The target is single-stranded DNA-binding protein, with the sequence: MNKIAATGRVVADAELRFTAAGDPIASFRLASDVGFGDKKTTNWFACQIWGKRGEALAPHLTKGQQVTVFGQLTLREWTNKDGVKAISPDIRVDEIELQGGKQSTAPAKDGGSAPFHVTDEMIPF

The starting design was a helical minibinder of 86 residues: SGELDRLLERLERGERLSPREARRLLELIARALRRVRSMRRVVRYLRGLSMLKAQYEHDPEIAERAEEVIRQGQRRAREVFRAAHQ

Backbone model:
């Protein structure tokens, strides 16, 4: 068992998919930066939010949306069409916070934007 | 359309649709997606498409067509959402 917390931006609009049984899954990719300046690198996570919460949130998870996810990390091995093995860092999301507005160029590294809470407009969809 | 709703209801109850019915439902949903303005309907269509694709996971022709219509539905969902929030 593990717990990961990652902050970043949604790379492309989330897709709402369903299992064979019709259970909803919101899928999106998260770009999470580590480091600063020339040393900055980006981790790309494949995120899934299961259930009704994912169904309600998926339309709000648009390209550029800033989020913080909390969940379980799995390092999934896969093979591309050329036969090359790769690792996908997959997060099954337990909790997510949508951080509202565009992130301005912040002057302090410790000062992030305030957490954006899901409102009634975002839940009753 | 009444035919779309009837086929979709049968699928939602867990009934396995025949290949002919599956192809028909895919065609009907693809047409409906071009004009649908309700996010609730788009979500219902996407759910049905995923269930249908699962019924035919070993039939590449139907499964690939279902995935194409799913992609169409994802695009339409974005359009419907944007229209509701502008």
């Amino acid at each position: 068992m593990n717990k990961i917390a990652a902050t970043g931006r949604v790379v492309a609009d989330a897709e709402l998919r369903f299992t064979a049984a019709g259970d909803p899954i919101a899928s999106f990719r998260l770009a999470s930066d580590v480091g600063f300046g020339d040393k900055k690198t980006t981790n790309w996570f494949a995120c899934q939010i299961w259930g009704k919460r994912g169904e309600a949130l998926a339309p709000h998870l648009t390209k550029g949306q800033q989020v913080t996810v909390f969940g379980q990390l799995t390092l999934r091995e896969w093979t591309n069409k050329d036969g090359v093995k790769a690792i996908s860092p997959d997060i099954r999301v337990d909790e997510i916070e949508l951080q509202g507005g565009k992130q301005s160029t912040a002057p302090a590294k410790d000062g992030g934007s305030a957490p954006f809470h899901v409102t009634d407009e975002m839940i009753p969809f | 359309s009444g035919e779309l709703d009837r086929l979709l209801e049968r699928l939602e109850r867990g009934e396995r649709l025949s290949p002919r019915e599956a192809r028909r439902l895919l065609e009907l949903i693809a047409r409906a997606l071009r004009r649908v303005r309700s996010m609730r309907r788009v979500v219902r269509y996407l759910r049905g498409l995923s269930m249908l694709k699962a019924q035919y996971e070993h039939d590449p022709e139907i499964a690939e067509r279902a995935e194409e219509v799913i992609r169409q539905g994802q695009r339409r969902a974005r359009e419907v959402f944007r229209a509701a929030h502008q």

The target site comprised a strand running from Glu15 to Thr19, nearby residues including Asp13, Ala20 and Gly22, and helical residues Glu55, Pro59 and His60. The binder faced it with helices 3 and 4. All structures and outcomes here, including every statement about binding, came from computation rather than experiment. Each mutant was built on the best binder so far, called the baseline, and compared with it.

The first mutant was Leu46Pro + Gln74Arg. Leu46, in helix 3, had packed against target Phe18, while Gln74, in helix 4, had rested on target Glu15 and hydrogen-bonded to the backbone of Leu16. It scored far below the baseline, and no reliable binding arrangement emerged. Proline disrupts helices and arginine is much longer than glutamine, so either change could have been responsible.

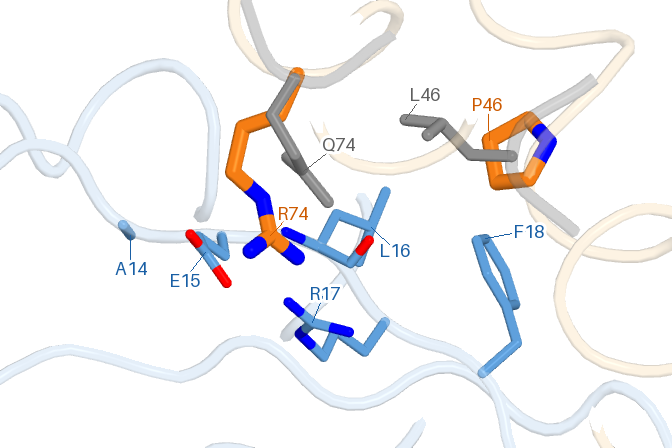
Leu46Pro + Gln74Arg laid onto the baseline pose near target Glu15, Leu16 and Phe18, with old side chains gray, new ones orange and target residues blue. Dashes in these pictures mark polar contacts in a single prediction; the text counts only contacts that most of the models share.

Ile70Tyr replaced a helix 4 residue that only grazed target Arg17. Predicted affinity was far lower, and the binder could not be placed with confidence. A large aromatic ring may not have fitted the space beside the target strand.

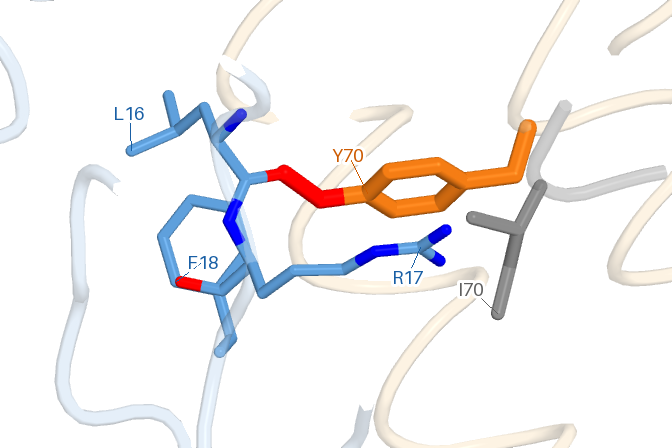
Ile70Tyr near target Leu16, Arg17 and Phe18.

Gln74Leu changed only the residue that lay against target Glu15 and bonded to the Leu16 backbone. The predicted effect was strongly negative, with no dependable model of the complex. Leucine's side chain cannot form hydrogen bonds, which suggested that this position needed a polar group to meet the strand.

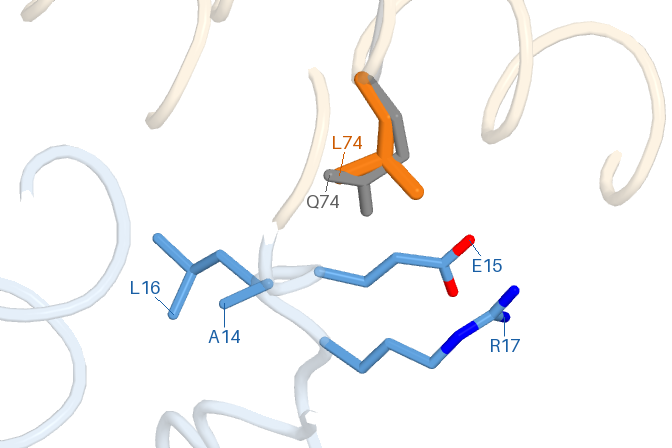
Gln74Leu laid onto the baseline pose beside target Glu15 and Leu16.

Arg47Lys + Ala54Ile + Ile70Val came next. In helix 3, Arg47 had lain against target Phe18 and Gly22 and bonded to the Gly22 backbone, and Ala54 had touched target Ala20. Ile70 had brushed target Arg17. This mutant scored far below the baseline and had no well-defined pose, leaving the share of each change unknown.

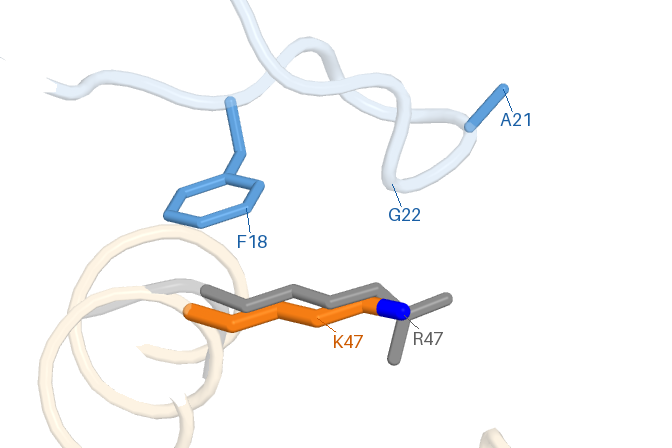
Arg47Lys near target Phe18, Ala21 and Gly22.

In Arg47Lys + Glu67Phe, the same arginine was replaced along with a helix 4 glutamate that formed a salt bridge to target Arg17. The pair was expected to reduce affinity greatly, and its position on the target was uncertain. Phenylalanine could not preserve the salt bridge, a plausible cost, though the lysine might also have contributed.

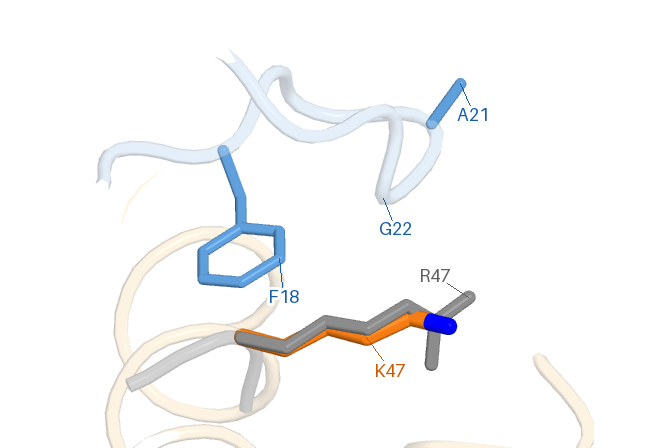
Arg47Lys beside target Phe18 and Gly22.

Val43Phe + Arg47Lys paired the lysine with a change at a helix 3 valine that contacted target Leu16 and Glu55. Predicted affinity was lower. In a shifted pose, Phe43 also reached target Pro59, and binder Ser50 bonded to the backbone of target Phe18. However, Lys47 lacked the hydrogen bond to target Gly22, and binder Met51 lost its contact with that glycine. The gains apparently did not offset these losses.

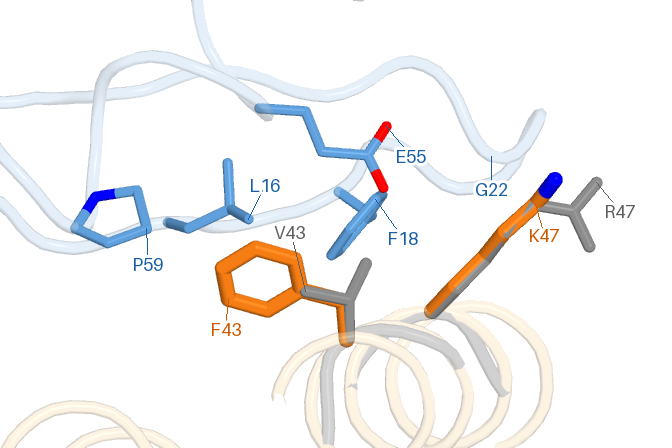
Val43Phe + Arg47Lys near target Leu16, Phe18, Gly22, Glu55 and Pro59, with the baseline laid onto the mutant's pose.

Leu46Gly + Arg47Ser + Glu67Lys altered both of the neighboring residues that leaned on target Phe18, as well as the partner of target Arg17. The mutant fell far below the baseline in score and yielded no trustworthy pose. Shortening the side chains at the ring and placing a positive charge near the arginine could each have done harm.

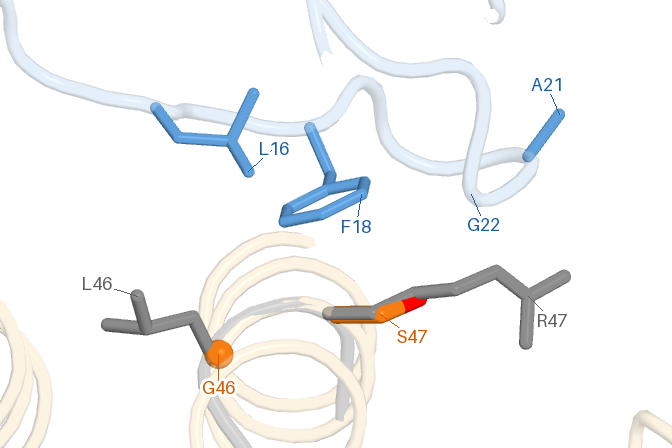
Leu46Gly + Arg47Ser laid onto the baseline pose near target Leu16, Phe18 and Gly22.

Arg47Lys was then made alone, isolating the residue that spanned target Phe18 and Gly22. Its predicted effect was negative. Lysine still packed against both, but the backbone hydrogen bond disappeared, the pose shifted, and binder Met51 left target Gly22. Positive charge was evidently not enough, perhaps because arginine's flat, longer-reaching guanidinium group suited this spot better. The change could account for part of the losses in the earlier mutants that contained it.

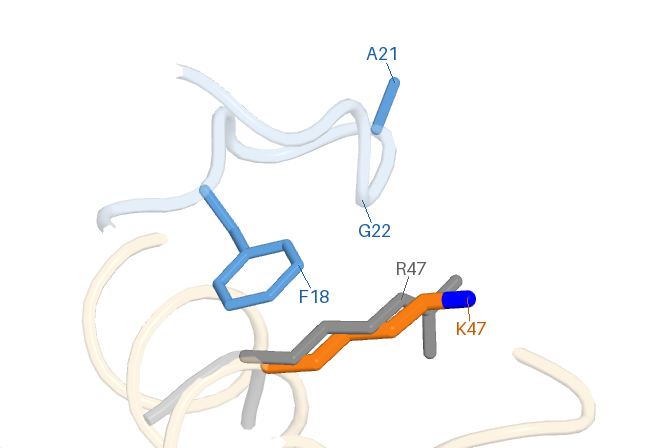
Arg47Lys alongside target Phe18, Ala21 and Gly22.

Ile29Val + Val43Ile + Gln74Asn involved a helix 2 residue with no steady target contact, the valine on target Leu16 and Glu55, and the glutamine at target Glu15 and Leu16. It scored above the baseline and replaced it. Val29 remained out of contact, Ile43 packed on Glu55 but no longer on Leu16, and Asn74 kept the glutamine's interactions.

As the pose adjusted, binder Ser50 and Arg78 bonded to the backbones of target Phe18 and Ala14, respectively, and binder Ile70 settled against target Arg17. The shorter amide may have drawn the binder closer to the strand while keeping the bond that leucine could not make, although none of the changes was tested alone.

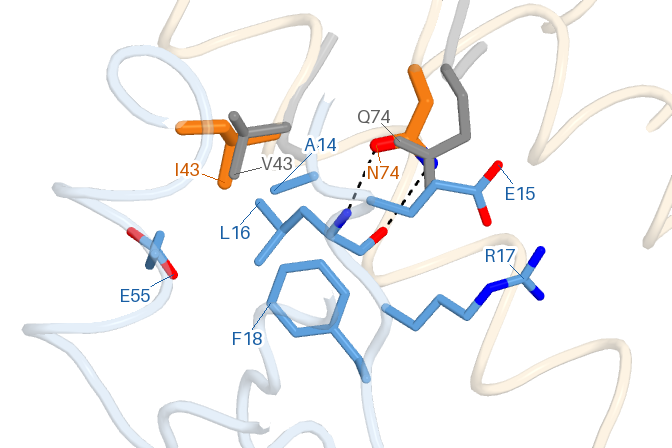
Val43Ile + Gln74Asn near target Glu15, Leu16, Phe18 and Glu55.

Met51Arg changed a helix 3 residue that, in this new baseline, skimmed target Thr19 and Ala20. It was expected to reduce affinity. Arg51 formed a hydrogen bond to the Ala20 backbone and binder Ile43 gained contact with target Phe18, but binder Ala54 no longer packed on Ala20. The new bond may have come at the price of a close fit against this loop.

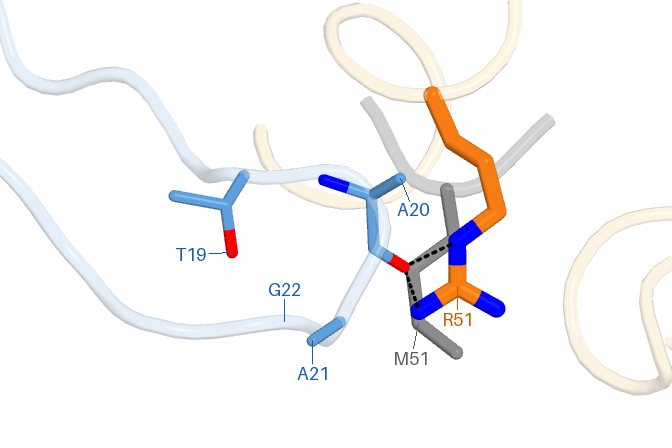
Met51Arg near target Thr19, Ala20 and Gly22.

Phe81Tyr + Arg82Tyr lay toward the end of helix 4, where Phe81 had covered target Pro59 and His60 and Arg82 had made a salt bridge with target Asp13. Predicted affinity dropped far below that of the baseline. The pose moved, Tyr81 retained only Pro59, and Tyr82 made just glancing contact with target Asp13 and Thr62. Binder Ile70 also came away from target Arg17. Losing the charge pair was a likely cost, but it could not be separated from the change at position 81.

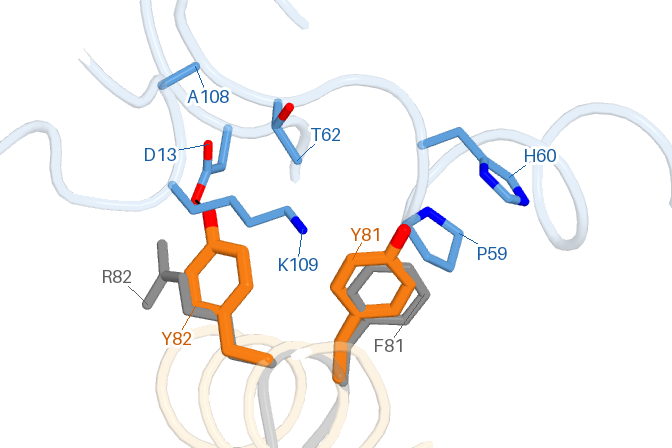
Phe81Tyr + Arg82Tyr near target Asp13, Pro59, His60 and Thr62, with the baseline laid onto the mutant's pose.

Ala77Leu enlarged a helix 4 residue that had no consistent contact with the target. The predicted effect was positive, and the mutant became the baseline. Leu77 packed against target Leu16 and Pro59, probably filling a hydrophobic gap between strand and helix that alanine was too short to reach. As the only change, it could be credited with the gain.

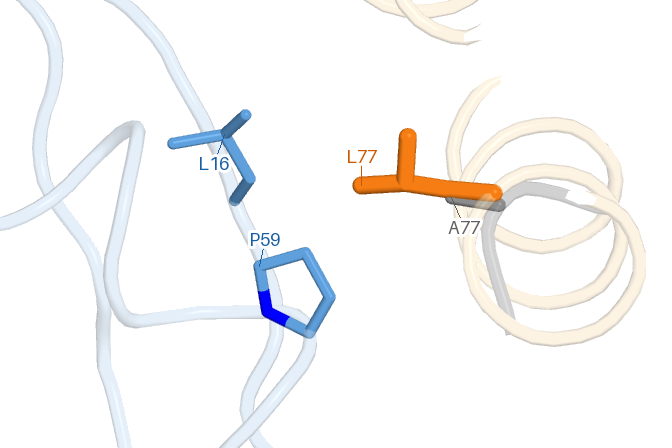
Ala77Leu with target Leu16 and Pro59.

Before the changes Leu46Met + Glu67Asp + Phe81Tyr, Leu46 touched target Leu16 and Phe18, Glu67 paired with target Arg17 while lying near the like-charged Glu15, and Phe81 rested on target Pro59 and His60. The mutant scored below the baseline. The new residues kept the packing and the salt bridge, and Tyr81 added a hydrogen bond to His60. Elsewhere, binder Ile43 and Asn74 gained packing, while Ser50 lost its bond to target Phe18 and Ile70 its contact with target Arg17. These mixed contacts gave no clear explanation.

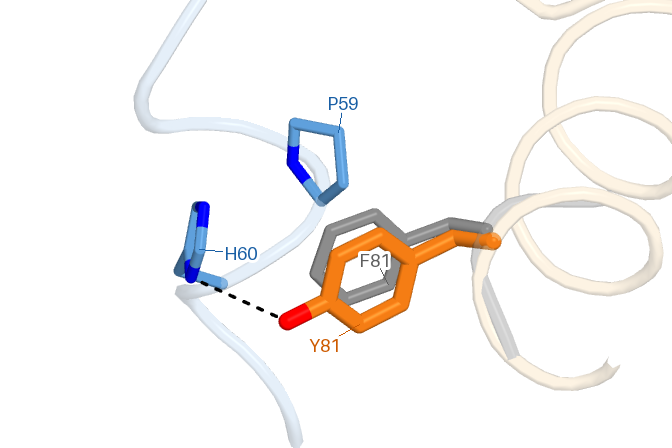
Phe81Tyr beside target Pro59 and His60, with the baseline laid onto the mutant's pose.

Lys53Arg + Leu77Val + Phe81Val changed a helix 3 lysine close to the like-charged target Arg17, together with the residues covering target Leu16, Pro59 and His60. This combination was expected to reduce affinity sharply. Arg53 made no steady contact, and each valine reached only Pro59. Binder Ile43 picked up target Leu16, but Ile70 lost target Arg17. The smaller side chains probably left the hydrophobic patch underfilled, though a cost from Arg53 could not be excluded.

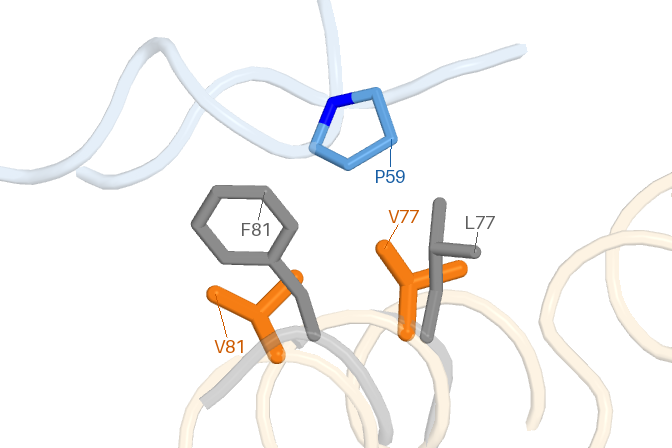
Leu77Val + Phe81Val at target Pro59, with the baseline laid onto the mutant's pose.

Lys53Met replaced only that lysine near target Arg17. Predicted affinity was much lower, and no convincing pose was found. Removing a positive charge beside another might have been expected to help, so the contacts did not explain this result. The lysine may have had an indirect role, such as supporting the binder's own structure.

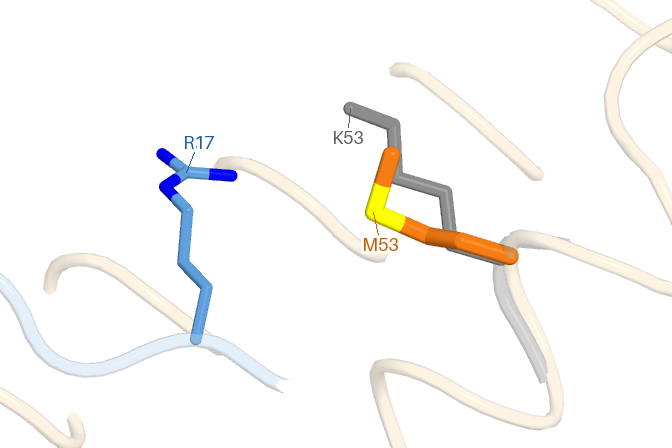
Lys53Met laid onto the baseline pose near target Arg17.

Leu25Phe + Ser50Gly combined a helix 2 position lacking steady target contact with the helix 3 serine that packed on target Phe18 and bonded to its backbone. The pair was expected to enhance affinity and was carried forward as the baseline. Phe25 stayed off the interface, and Gly50 only lightly touched target Phe18 and Thr19. Binder Met51 regained target Gly22, while Leu46 lost target Leu16. Removing the serine side chain may have let the helix sit closer, but Phe25 could also have acted through the binder's fold.

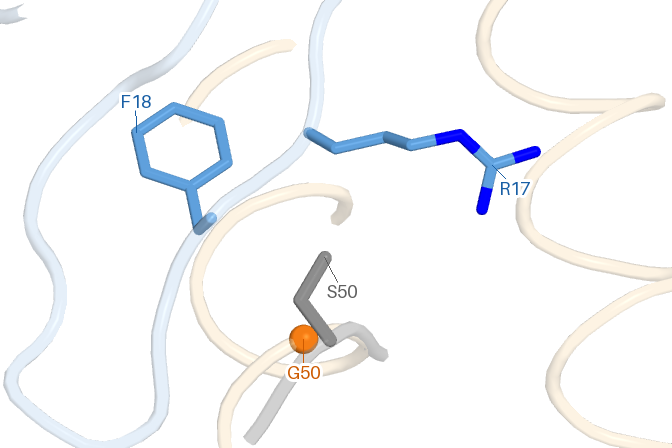
Ser50Gly beside target Arg17 and Phe18.

Gly50Ile + Met51Ile + Arg71Asn altered the glycine by target Phe18 and Thr19, the methionine on target Gly22, and a helix 4 arginine near the like-charged target Arg17. The predicted effect was heavily negative, and the complex could not be modelled reliably. A branched side chain at position 50 may have crowded the strand, although the other changes might equally have mattered.

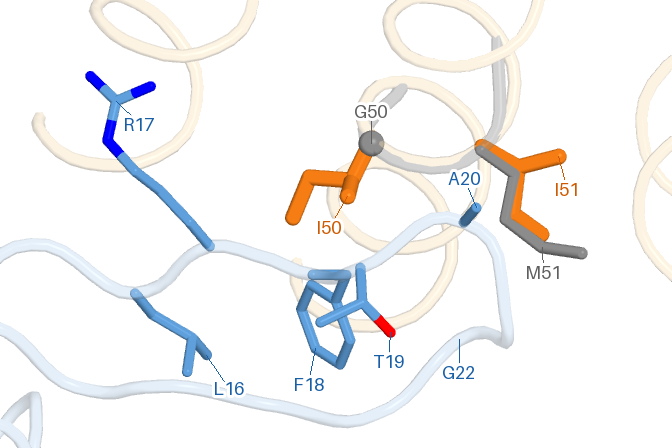
Gly50Ile + Met51Ile laid onto the baseline pose near target Phe18, Thr19, Ala20 and Gly22.

Glu67Asp, made alone, shortened the acidic partner of target Arg17. It scored far below the baseline. Asp67 lost the salt bridge and merely brushed target Ala20, and binder Met51 slipped off target Gly22. Aspartate had kept the bridge in an earlier combination, so it could reach the arginine in some settings, but glutamate's extra length seemed to make the pairing more dependable.

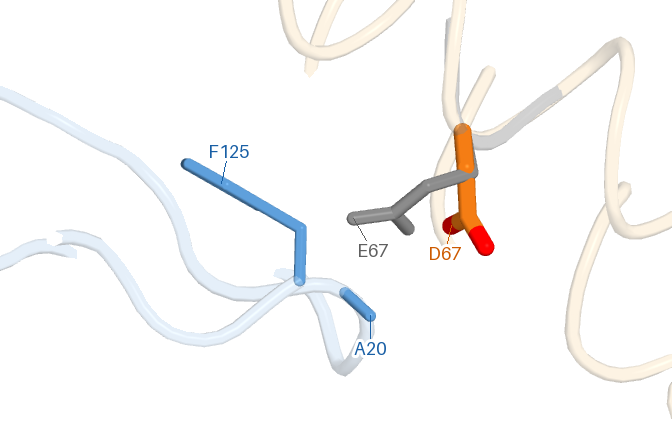
Glu67Asp with target Ala20 and Phe125, with the baseline laid onto the mutant's pose.

In Ile43Ala + Ala54Leu + Phe81Val, the original residues had packed on target Phe18 and Glu55, on Ala20, and on Pro59 and His60, respectively. Predicted affinity was lower than for the baseline. Ala43 scarcely reached its partners, Leu54 kept Ala20, and Val81 lost His60. Binder Leu46 and Arg78 gained contacts with target Leu16 and Pro59, whereas binder Met39 and Met51 lost theirs with target Pro59 and Gly22. Reduced bulk at positions 43 and 81 was a plausible cause, though not an isolated one.

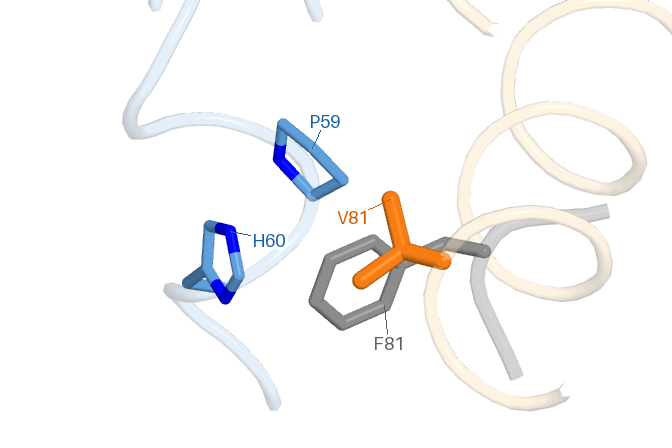
Phe81Val near target Pro59 and His60.

The best design overall was therefore Leu25Phe + Ile29Val + Val43Ile + Ser50Gly + Gln74Asn + Ala77Leu. It scored far above the starting design, and its interface was predicted with confidence.

Its sequence was: SGELDRLLERLERGERLSPREARRFLELVARALRRVRSMRRVIRYLRGLGMLKAQYEHDPEIAERAEEVIRQGNRRLREVFRAAHQ

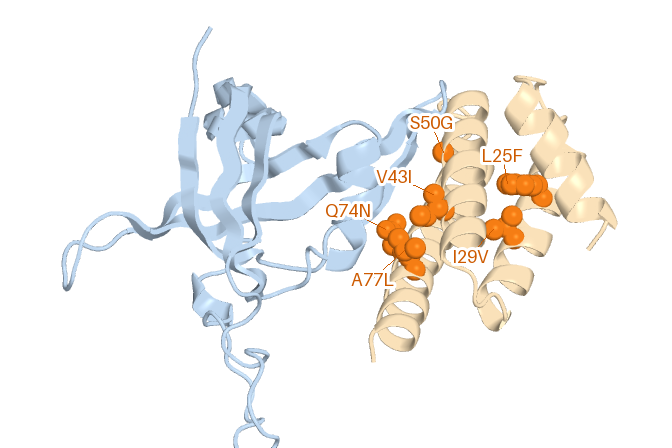
The whole final complex, with the target pale blue, the binder pale orange and the side chains that differ from the start shown as orange spheres.

Taken together, the predictions favored a binder that combined hydrophobic cover with precisely placed polar groups. On helix 4, leucine at position 77 filled the space at target Leu16 and Pro59, next to Phe81 on target Pro59 and His60. Position 74 called for an amide able to bond to the target Leu16 backbone, with asparagine in the best design. Binder Glu67 paired with target Arg17, Ile70 packed against that arginine, and Arg78 engaged target Asp13 and the Ala14 backbone.

On helix 3, the predictions favored Ile43, Leu46 and Arg47 around target Phe18, with Met39 on target Pro59, Met51 on target Gly22 and Ala54 on target Ala20. A very small residue appeared to suit position 50, though glycine was never tested alone. Lys53 was worth keeping despite the like charge nearby.

The clearest things to avoid, each predicted to weaken binding on its own, were lysine at binder position 47, arginine at 51, methionine at 53, aspartate at 67, tyrosine at 70 and leucine at 74. Evidence from combined changes also argued, less firmly, against shrinking the side chains at 43, 46, 77 and 81, adding bulk at 50, or giving up the arginine at 82.